Substitutions in a minibinder against Leptospira shikimate dehydrogenase

The target, shikimate dehydrogenase (NADP(+)) from Leptospira: MKTKTNQSVKTFGIVGFPLSHSLSPLIHNSIYKDRNINASYLVFETQNLNVEKIQEFRNSGILGLSVTIPHKETAFTLADKADDTSRIMKASNTLLIGPDSTYAYNTDGEGAYHSILEFSPESLKTGKVVILGSGGSARGIAFSLAVSGKIQNLLVCSRNEITAKEICLLVTKNSNVKAEPISQDVLLTRKEEISLVIHTTPLGMKGQSPGPYLPEDFFNSNMTLFDIVYNPLETPLVKTAQKAGAKIIPGSEMLLYQAMKQFELFTGISPNAEDIIKTRERLSKALENR

The starting binder, three helices in 83 residues: NEEEVKELAEQLESVKEQLLKKEEEDFSGSGSGSEEDDKEVKALLKEGMDLLAEYKEVAKGLGDAETYAQFADDMIYFFSFYI

A model of the two together, with the target as the first chain:
């Protein structure tokens, strides 16, 4: 007797332009293979994302898309519905494509939050959280932390007072969290208050000045550093924090956990501990070969 | 052609260097944080994204896709810190 199958391969992918080597297919397809999920994750290099292109994806049976530059703002605009993070950011890295509607999500900030929960949940509660930088990544992370219910105080350290204040207003408007901009000079005098440092600027990327970005004695063993830079994994800040005995959350964890949320949204399946461990190893190996 | 790709790559590196210089100034406390600086960062980001799109388009017609893809991937990663 032939096995009756109602299976069609569920198709997901990433859309962006330009787009060539993305780590997202590695992350998603490896779990599909490990869990015997009848799905495929493809690369859709797409110069123009518009209503017609979304309909083309829908008619082709594409059920969900990760969205990268330059389409994150357009993806939000094109969606019929959006999660709170997408609405606040006016940008989305995820689209779910239903038969008659499209729903937008932004998983970047949530990815950072879950990375902290995995590696150093106590750092959210034992002191104040400081974000270094005030760009798009800083904004998304600040919002996700603010609405998590897990922090009481947030400091945004950047000389760009306009964007730092905008982030702090975003946080206080959407939560009970106390948020204030802080200069580096003042931050250095208040280091005893800090339990978690989140670095969100591109400083420390491969080929950059080696630093120092903070003094050697800033960190201590009661602190956690989350440096979202993952190329290299051992940035100047990471090296300084390690010498002081601080806990380190590698930047690749944010990449991993933002994709884990996408995987769950796409498949309806929660990744388990084995999925995360195996995928982390694969991602780490891929980053070493870069 | 290859000369055009090389010129675009040099322009992208220049945009990256200008943005990183502003990041270092902000980090070290020498930056102004003015409305004018914010407008300049936004203009640089737009210029960088336009150049990156052009870079990939021109590189598409060349035979060594791996070489051009790595540079584009590195630039995509850099710009993701801002948008």
């Amino acid at each position: 007797m032939k096995t009756k199958t109602n299976q069609s391969v569920k198709t997901f992918g990433i859309v962006g332009f330009p787009l060539s080597h993305s780590l997202s297919p590695l992350i998603h397809n490896s779990i599909y293979k490990d869990r015997n999920i009848n799905a495929s994750y493809l690369v859709f290099e797409t110069q123009n994302l518009n209503v017609e292109k979304i309909q083309e994806f829908r008619n082709s049976g594409i059920l969900g898309l990760s969205v990268t530059i330059p389409h994150k703002e357009t993806a939000f605009t094109l969606a019929d519905k959006a999660d709170d993070t997408s609405r606040i950011m006016k940008a989305s890295n995820t689209l779910l494509i239903g038969p008659d509607s499209t729903y937008a999500y932004n998983t970047d900030g949530e990815g950072a939050y879950h990375s902290i929960l995995e590696f150093s949940p106590e750092s959210l509660k034992t002191g104040k959280v400081v974000i270094l930088g005030s760009g798009g990544s800083a904004r998304g992370i600040a919002f996700s932390l603010a609405v998590s219910g897990k922090i009481q105080n947030l400091l945004v350290c950047s000389r760009n007072e306009i964007t730092a204040k905008e982030i702090c207003l975003l946080v206080t408007k959407n939560s009970n969290v106390k948020a204030e901009p802080i200069s580096q000079d003042v931050l250095l005098t208040r280091k005893e208050e800090i339990s978690l440092v989140i670095h969100t600027t591109p400083l420390g990327m491969k080929g950059q000045s080696p630093g120092p970005y903070l003094p050697e004695d800033f960190f201590n063993s009661n602190m956690t550093l989350f440096d979202i830079v993952y190329n290299p994994l051992e940035t100047p800040l990471v090296k300084t924090a390690q010498k002081a005995g601080a806990k380190i959350i590698p930047g690749s964890e944010m990449l991993l956990y933002q994709a884990m949320k996408q995987f769950e949204l796409f498949t309806g399946i929660s990744p388990n501990a084995e999925d995360i461990i195996k995928t982390r190893e694969r991602l780490s190996k891929a980053l070493e070969n870069r | 052609n290859e000369e055009e790709v090389k010129e675009l790559a040099e322009q992208l590196e220049s945009v990256k260097e200008q943005l990183l210089k502003k990041e270092e100034e902000d980090f070290s406390g020498s930056g102004s944080g003015s409305e004018e600086d914010d407008k300049e960062v936004k203009a640089l980001l737009k210029e960088g994204m336009d150049l990156l799109a052009e870079y990939k388009e021109v590189a598409k017609g060349l035979g060594d896709a791996e070489t051009y893809a790595q540079f584009a991937d590195d630039m995509i990663y850099f710009f993701s810190f801002y948008i």

The site ran mostly across target loops. The binder's first helix lay against target L132, P202, L203 and Y213, and the following loop passed R159. Its second helix covered target F17, P18 and I69, while its third reached from H21 to the T200–M205 and I228–Y230 segments. All structures and binding outcomes here were computed, and none were measured. Each round made substitutions in the template, the best design so far.

In round 1, E23→N and E25→Q were predicted to weaken recognition of the target. The shorter binder N23 kept target L203 but lost P202, while binder Q25 only grazed target R159, as the glutamate had. Reduced coverage at position 23 may explain the decline. The template stayed.

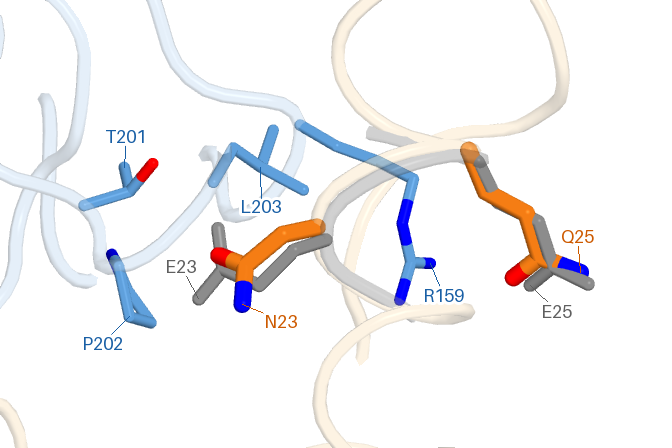
E23→N and E25→Q near target R159, P202 and L203, with old side chains gray, new ones orange and target residues blue. These views use one predicted model apiece and draw its polar contacts as dashes; a bond that most other predictions lack is treated as absent in the text.

In round 2, K56→S and Y77→F made for a better predicted binder. Binder S56 gave up the lysine's salt bridge to target E45 but lay against F17 as well as P18, and binder K60 took over the bridge. Without its hydroxyl, binder F77 lost a hydrogen bond to the target Y230 backbone, yet added V229 and N231 to its contacts. Broader packing apparently outweighed that bond. Both substitutions entered the template.

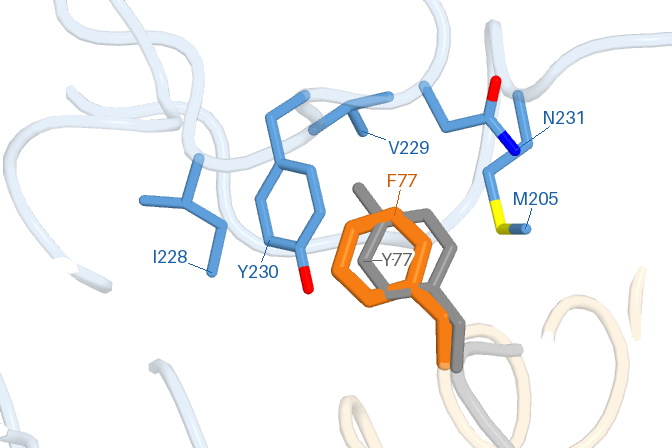
Y77→F beside target M205, V229, Y230 and N231.

Given F78→Y, F81→T and Y82→E in round 3, the expected binding was greatly diminished. Binder F81 had nestled among target T200, T201, P202, I228 and V229, with a backbone hydrogen bond to S137. The small threonine hardly reached this pocket. Positions 78 and 82 kept their partners, making the missing ring the likeliest cause. The variant was dropped.

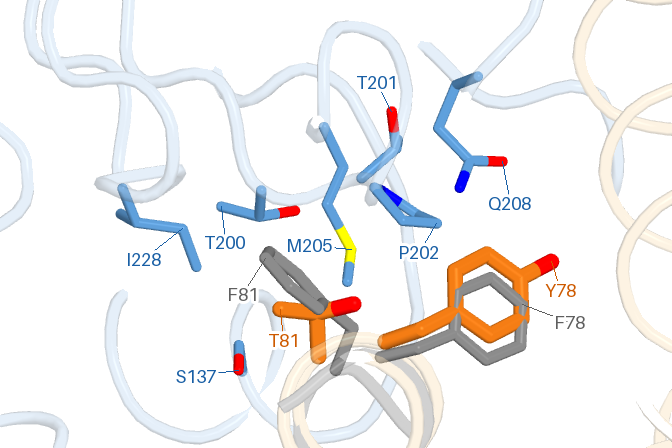
F81→T and F78→Y near target S137, T200–P202, M205 and I228.

Round 4 brought G31→A and F78→S, and predicted binding held about level. Binder A31 merely brushed target R159 and E161, while binder S78 kept target M205 and let go of P202. An aromatic ring thus seemed dispensable at 78. Neither substitution was kept.

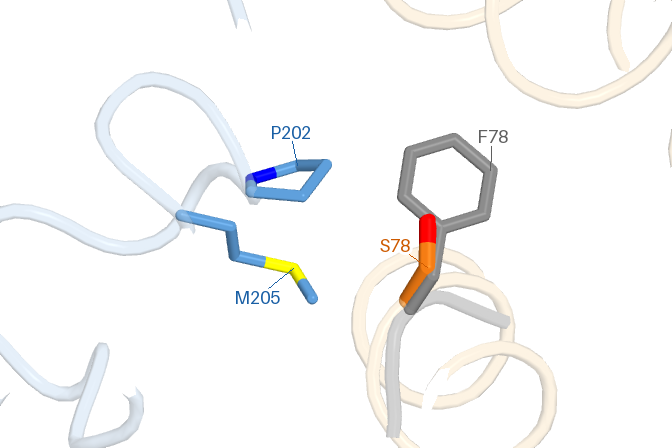
F78→S beside target P202 and M205.

With M49→F, A72→V and I76→D in round 5, the binder was likely to bind far worse. It could no longer be placed reliably, so its new contacts are unknown. Binder M49 and I76 had rested on target I69 and P18, respectively, with binder A72 at the edge of P18. A carboxylate on that nonpolar patch would plausibly be costly, though the two bulkier residues may also have interfered. The template stood.

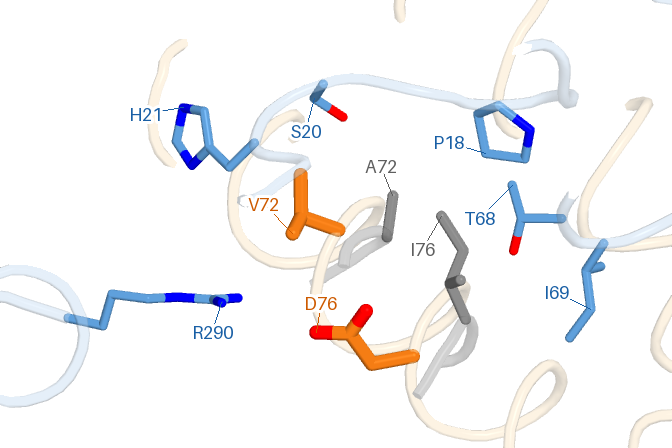
I76→D and A72→V, laid onto the earlier design's pose, near target P18, S20, H21 and I69.

The round 6 variant, E23→W with E57→H and E66→Y, was a much weaker predicted binder and was discarded. Binder W23 met the same target residues as the glutamate, T201 through L203. Binder H57 left target F17, and binder Y66 lost the hydrogen bond to target H21. Binder D73 also lost its bond to H21, and binder K60 its salt bridge. Eroded polar anchoring may have mattered most.

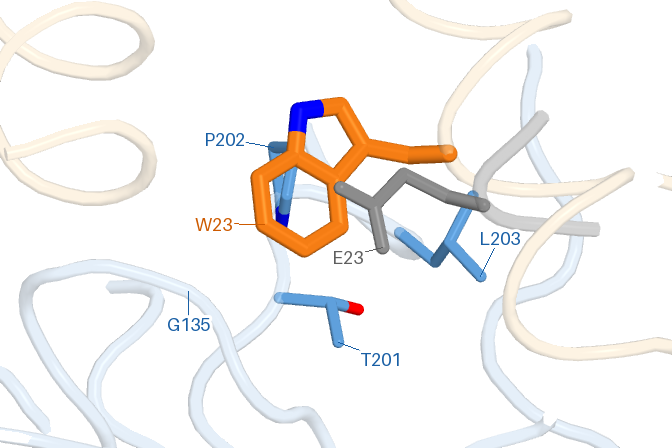
E23→W beside target G135 and T201–L203.

In round 7, E57→I and F78→L were predicted to improve recognition greatly. Binder I57 kept target F17 and added Q47, presenting a hydrocarbon side chain to an aromatic ring in place of a charged one. Binder L78 covered target P202 and M205 as before, with less bulk, and binder F79 now reached target I69. Either substitution could have driven the gain, and both were carried forward.

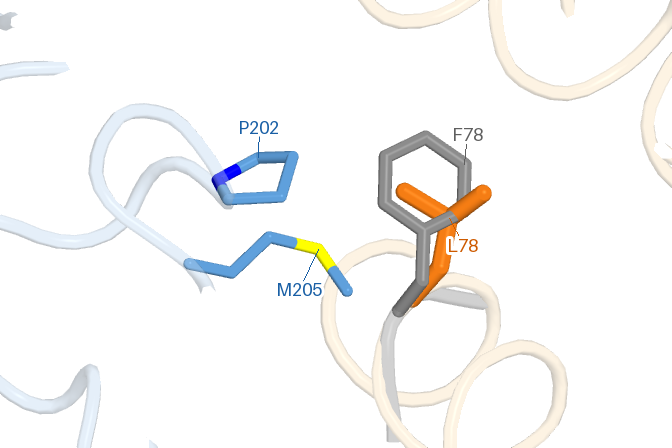
F78→L against target P202 and M205.

In round 8, G33→L and L78→F made for a far worse predicted binder. Binder G33 had skimmed target R159–I162. The leucine settled on N160, and the backbone hydrogen bonds from binder D26 and G29 to target R159 disappeared. The loop may have needed glycine's flexibility, although restoring the ring at 78, with unchanged partners, could also have hurt. Both were rejected.

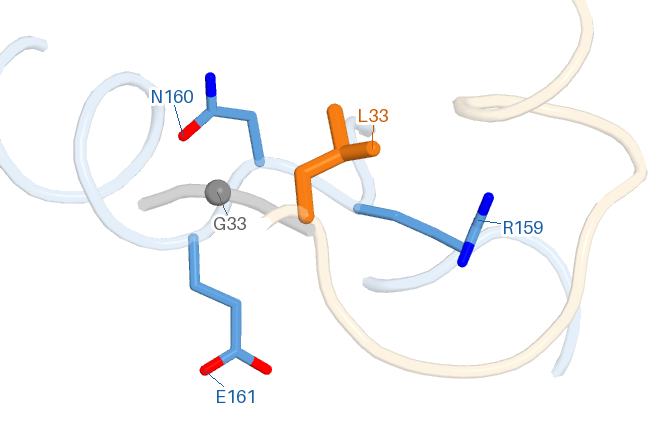
G33→L beside target R159, N160 and E161.

Given S28→H, G33→L and S56→I in round 9, expected binding fell sharply. Binder H28 gained target Y213, L33 lay along target R159 and N160 with a backbone bond to R159, and I56 retained target F17 and P18. Despite these contacts, binder M49 and F79 came off target I69, and binder F81 lost its backbone pairing with target S137. Leucine at 33 was again suspect, though never tested alone. The template remained.

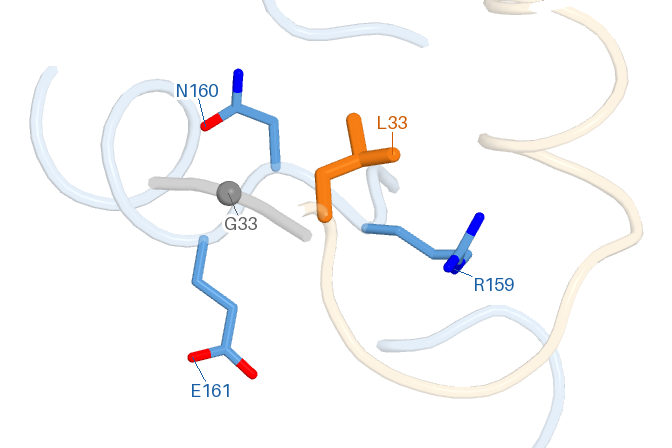
G33→L near target R159–E161.

Round 10 tried F77→Y and I83→M, and predicted binding worsened. Binder Y77 recovered its hydrogen bond to the target Y230 backbone but lost V229, echoing the trade in round 2. Binder M83 left target I69 and only skirted K72. Both losses were nonpolar contacts, which the hydrogen bond apparently could not repay. Neither substitution was adopted.

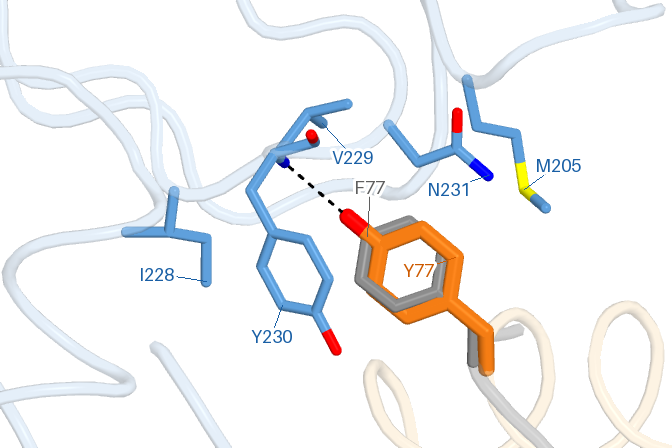
F77→Y beside target M205, V229, Y230 and N231.

With K16→R and S56→G in round 11, the binder was expected to bind much as before. Position 16 went from a glancing contact with target G207 to no lasting contact, and binder G56 loosened from target F17 and P18. The serine side chain therefore seemed to contribute little. The template was unchanged.

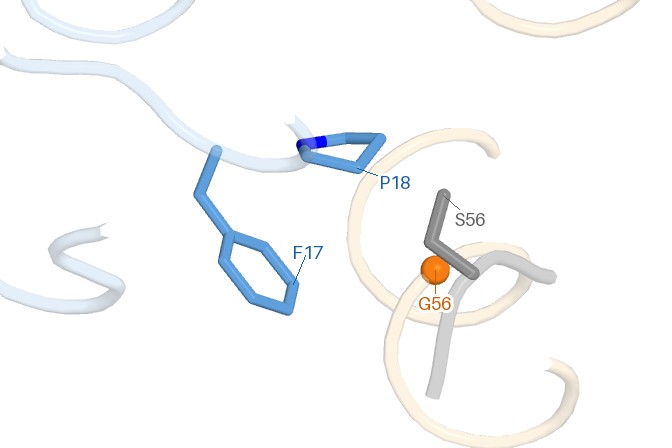
S56→G beside target F17 and P18.

The round 12 variant, Y82→M with I83→E, was a far weaker predicted binder and was set aside. Binder M82 still touched target P202, but binder E83 traded contact with target I69 for a place near the like-charged target E73. Binder S56 and I57 also came away from target F17, suggesting that repulsion at the terminus may have shifted the pose.

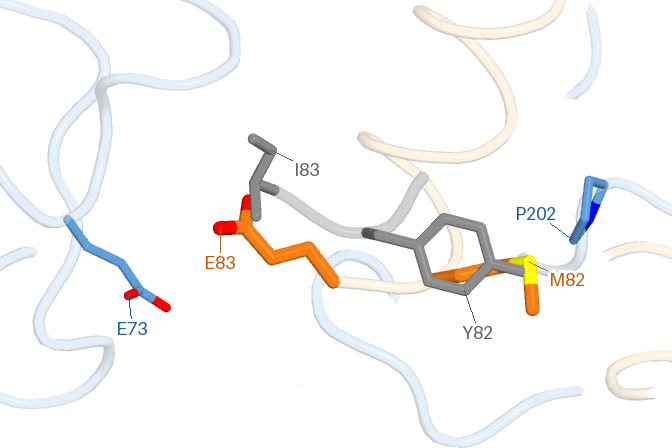
I83→E and Y82→M near target E73 and P202, with the old binder laid onto the new pose.

In round 13, D26→L, F27→L and L78→V were predicted to improve recognition. Binder L26 kept its backbone pairing with target R159 and added packing along R159 and N160, plausibly exploiting the arginine's aliphatic stem. Binder L27 lost target P212 and L214 but held L132, L203 and Y213, and gained a backbone bond to Q184. Binder V78 still covered target P202 and M205. Their separate contributions were unresolved, and all three joined the template.

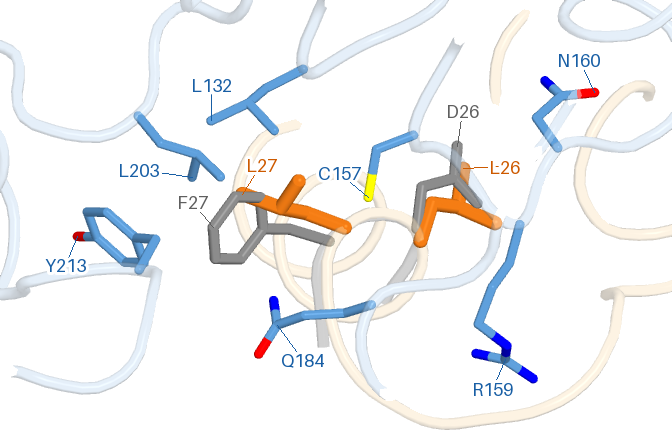
F27→L and D26→L among target L132, R159, N160, Q184, L203 and Y213.

In round 14, S28→E and L52→F left predicted binding essentially unchanged. Binder E28 stayed peripheral, near target R159 and Q184. Binder F52 extended from target P18 to I69, but binder I57 lost target F17 and binder V78 lost target P202, so gains and losses may have cancelled. The template was retained.

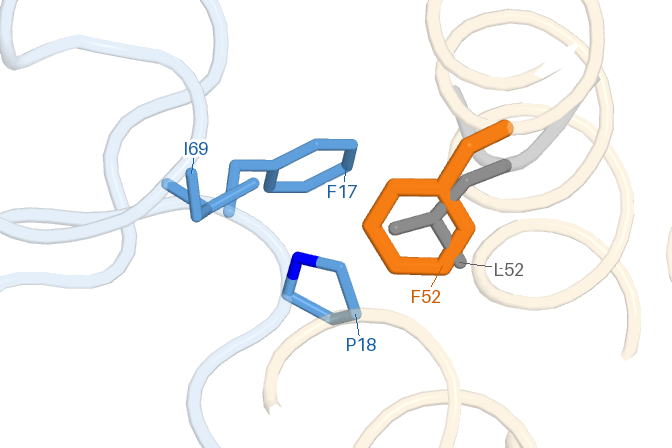
L52→F beside target F17, P18 and I69.

Given E23→K and A53→G in round 15, expected binding was much poorer. Binder K23 abandoned target T201 and L203 for faint contacts around G135 and N160, and binder L27 lost target L132 and L203. Position 53 remained marginal to target F17. The charge reversal probably unseated the first helix, though glycine may also have destabilized the second. The variant was dropped.

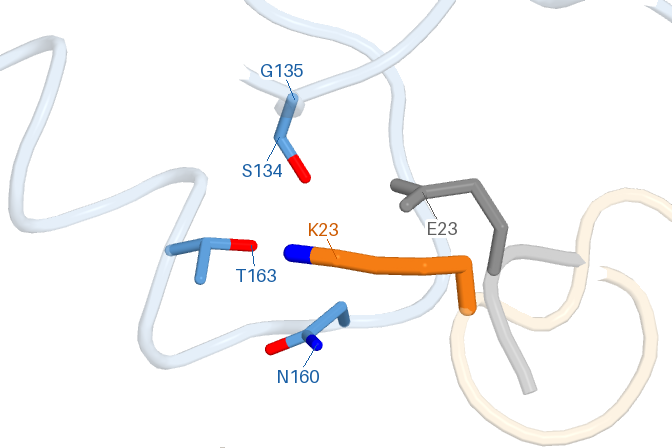
E23→K near target S134, G135, N160 and T163, with the old binder laid onto the new pose.

Round 16 introduced L27→I and S28→T, and predicted binding held roughly steady. Binder I27 kept target L132 and the Q184 bond, exchanging L203 and Y213 for T201, while binder T28 picked up Y213. That handover may have preserved the fit. Neither was kept.

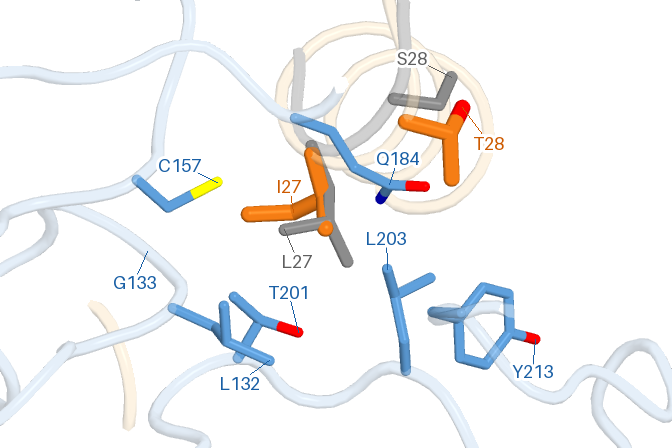
L27→I and S28→T among target L132, Q184, T201, L203 and Y213.

The best design came from round 13 and carried L26, L27, S56, I57, F77 and V78. It had a confidently modelled interface and far better predicted binding than the start.

Its sequence: NEEEVKELAEQLESVKEQLLKKEEELLSGSGSGSEEDDKEVKALLKEGMDLLAEYSIVAKGLGDAETYAQFADDMIFVFSFYI

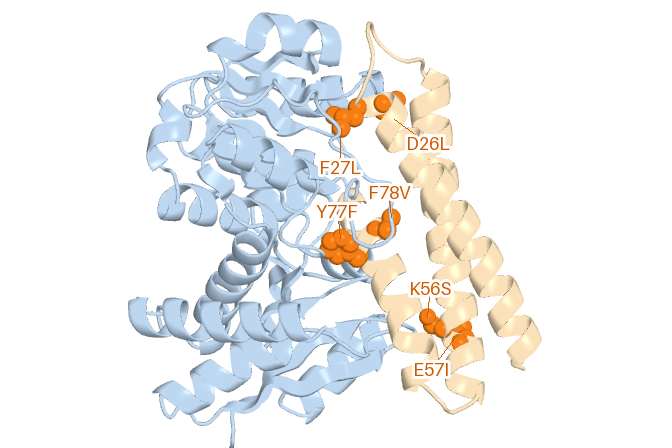
The final complex, with the target pale blue, the binder pale orange and side chains differing from the start as orange spheres.

Although every round combined substitutions, the predictions favored a binder built on nonpolar packing. Binder F81 filled the target T200–P202 and I228–V229 pocket, with F77 against M205 and Y230 and a modest aliphatic residue at 78 over P202. Binder M49, I57 and I76 covered the target F17, P18 and I69 patch, where position 56 could stay small. Leucines suited binder 26, along target R159, and 27, against L132 and L203. Among polar residues, the predictions favored keeping binder E23 by target L203, K60 opposite target E45, and E66 and D73 at target H21. They argued against shrinking binder F81, replacing E23, putting leucine at 33, or placing acids at 76 or 83.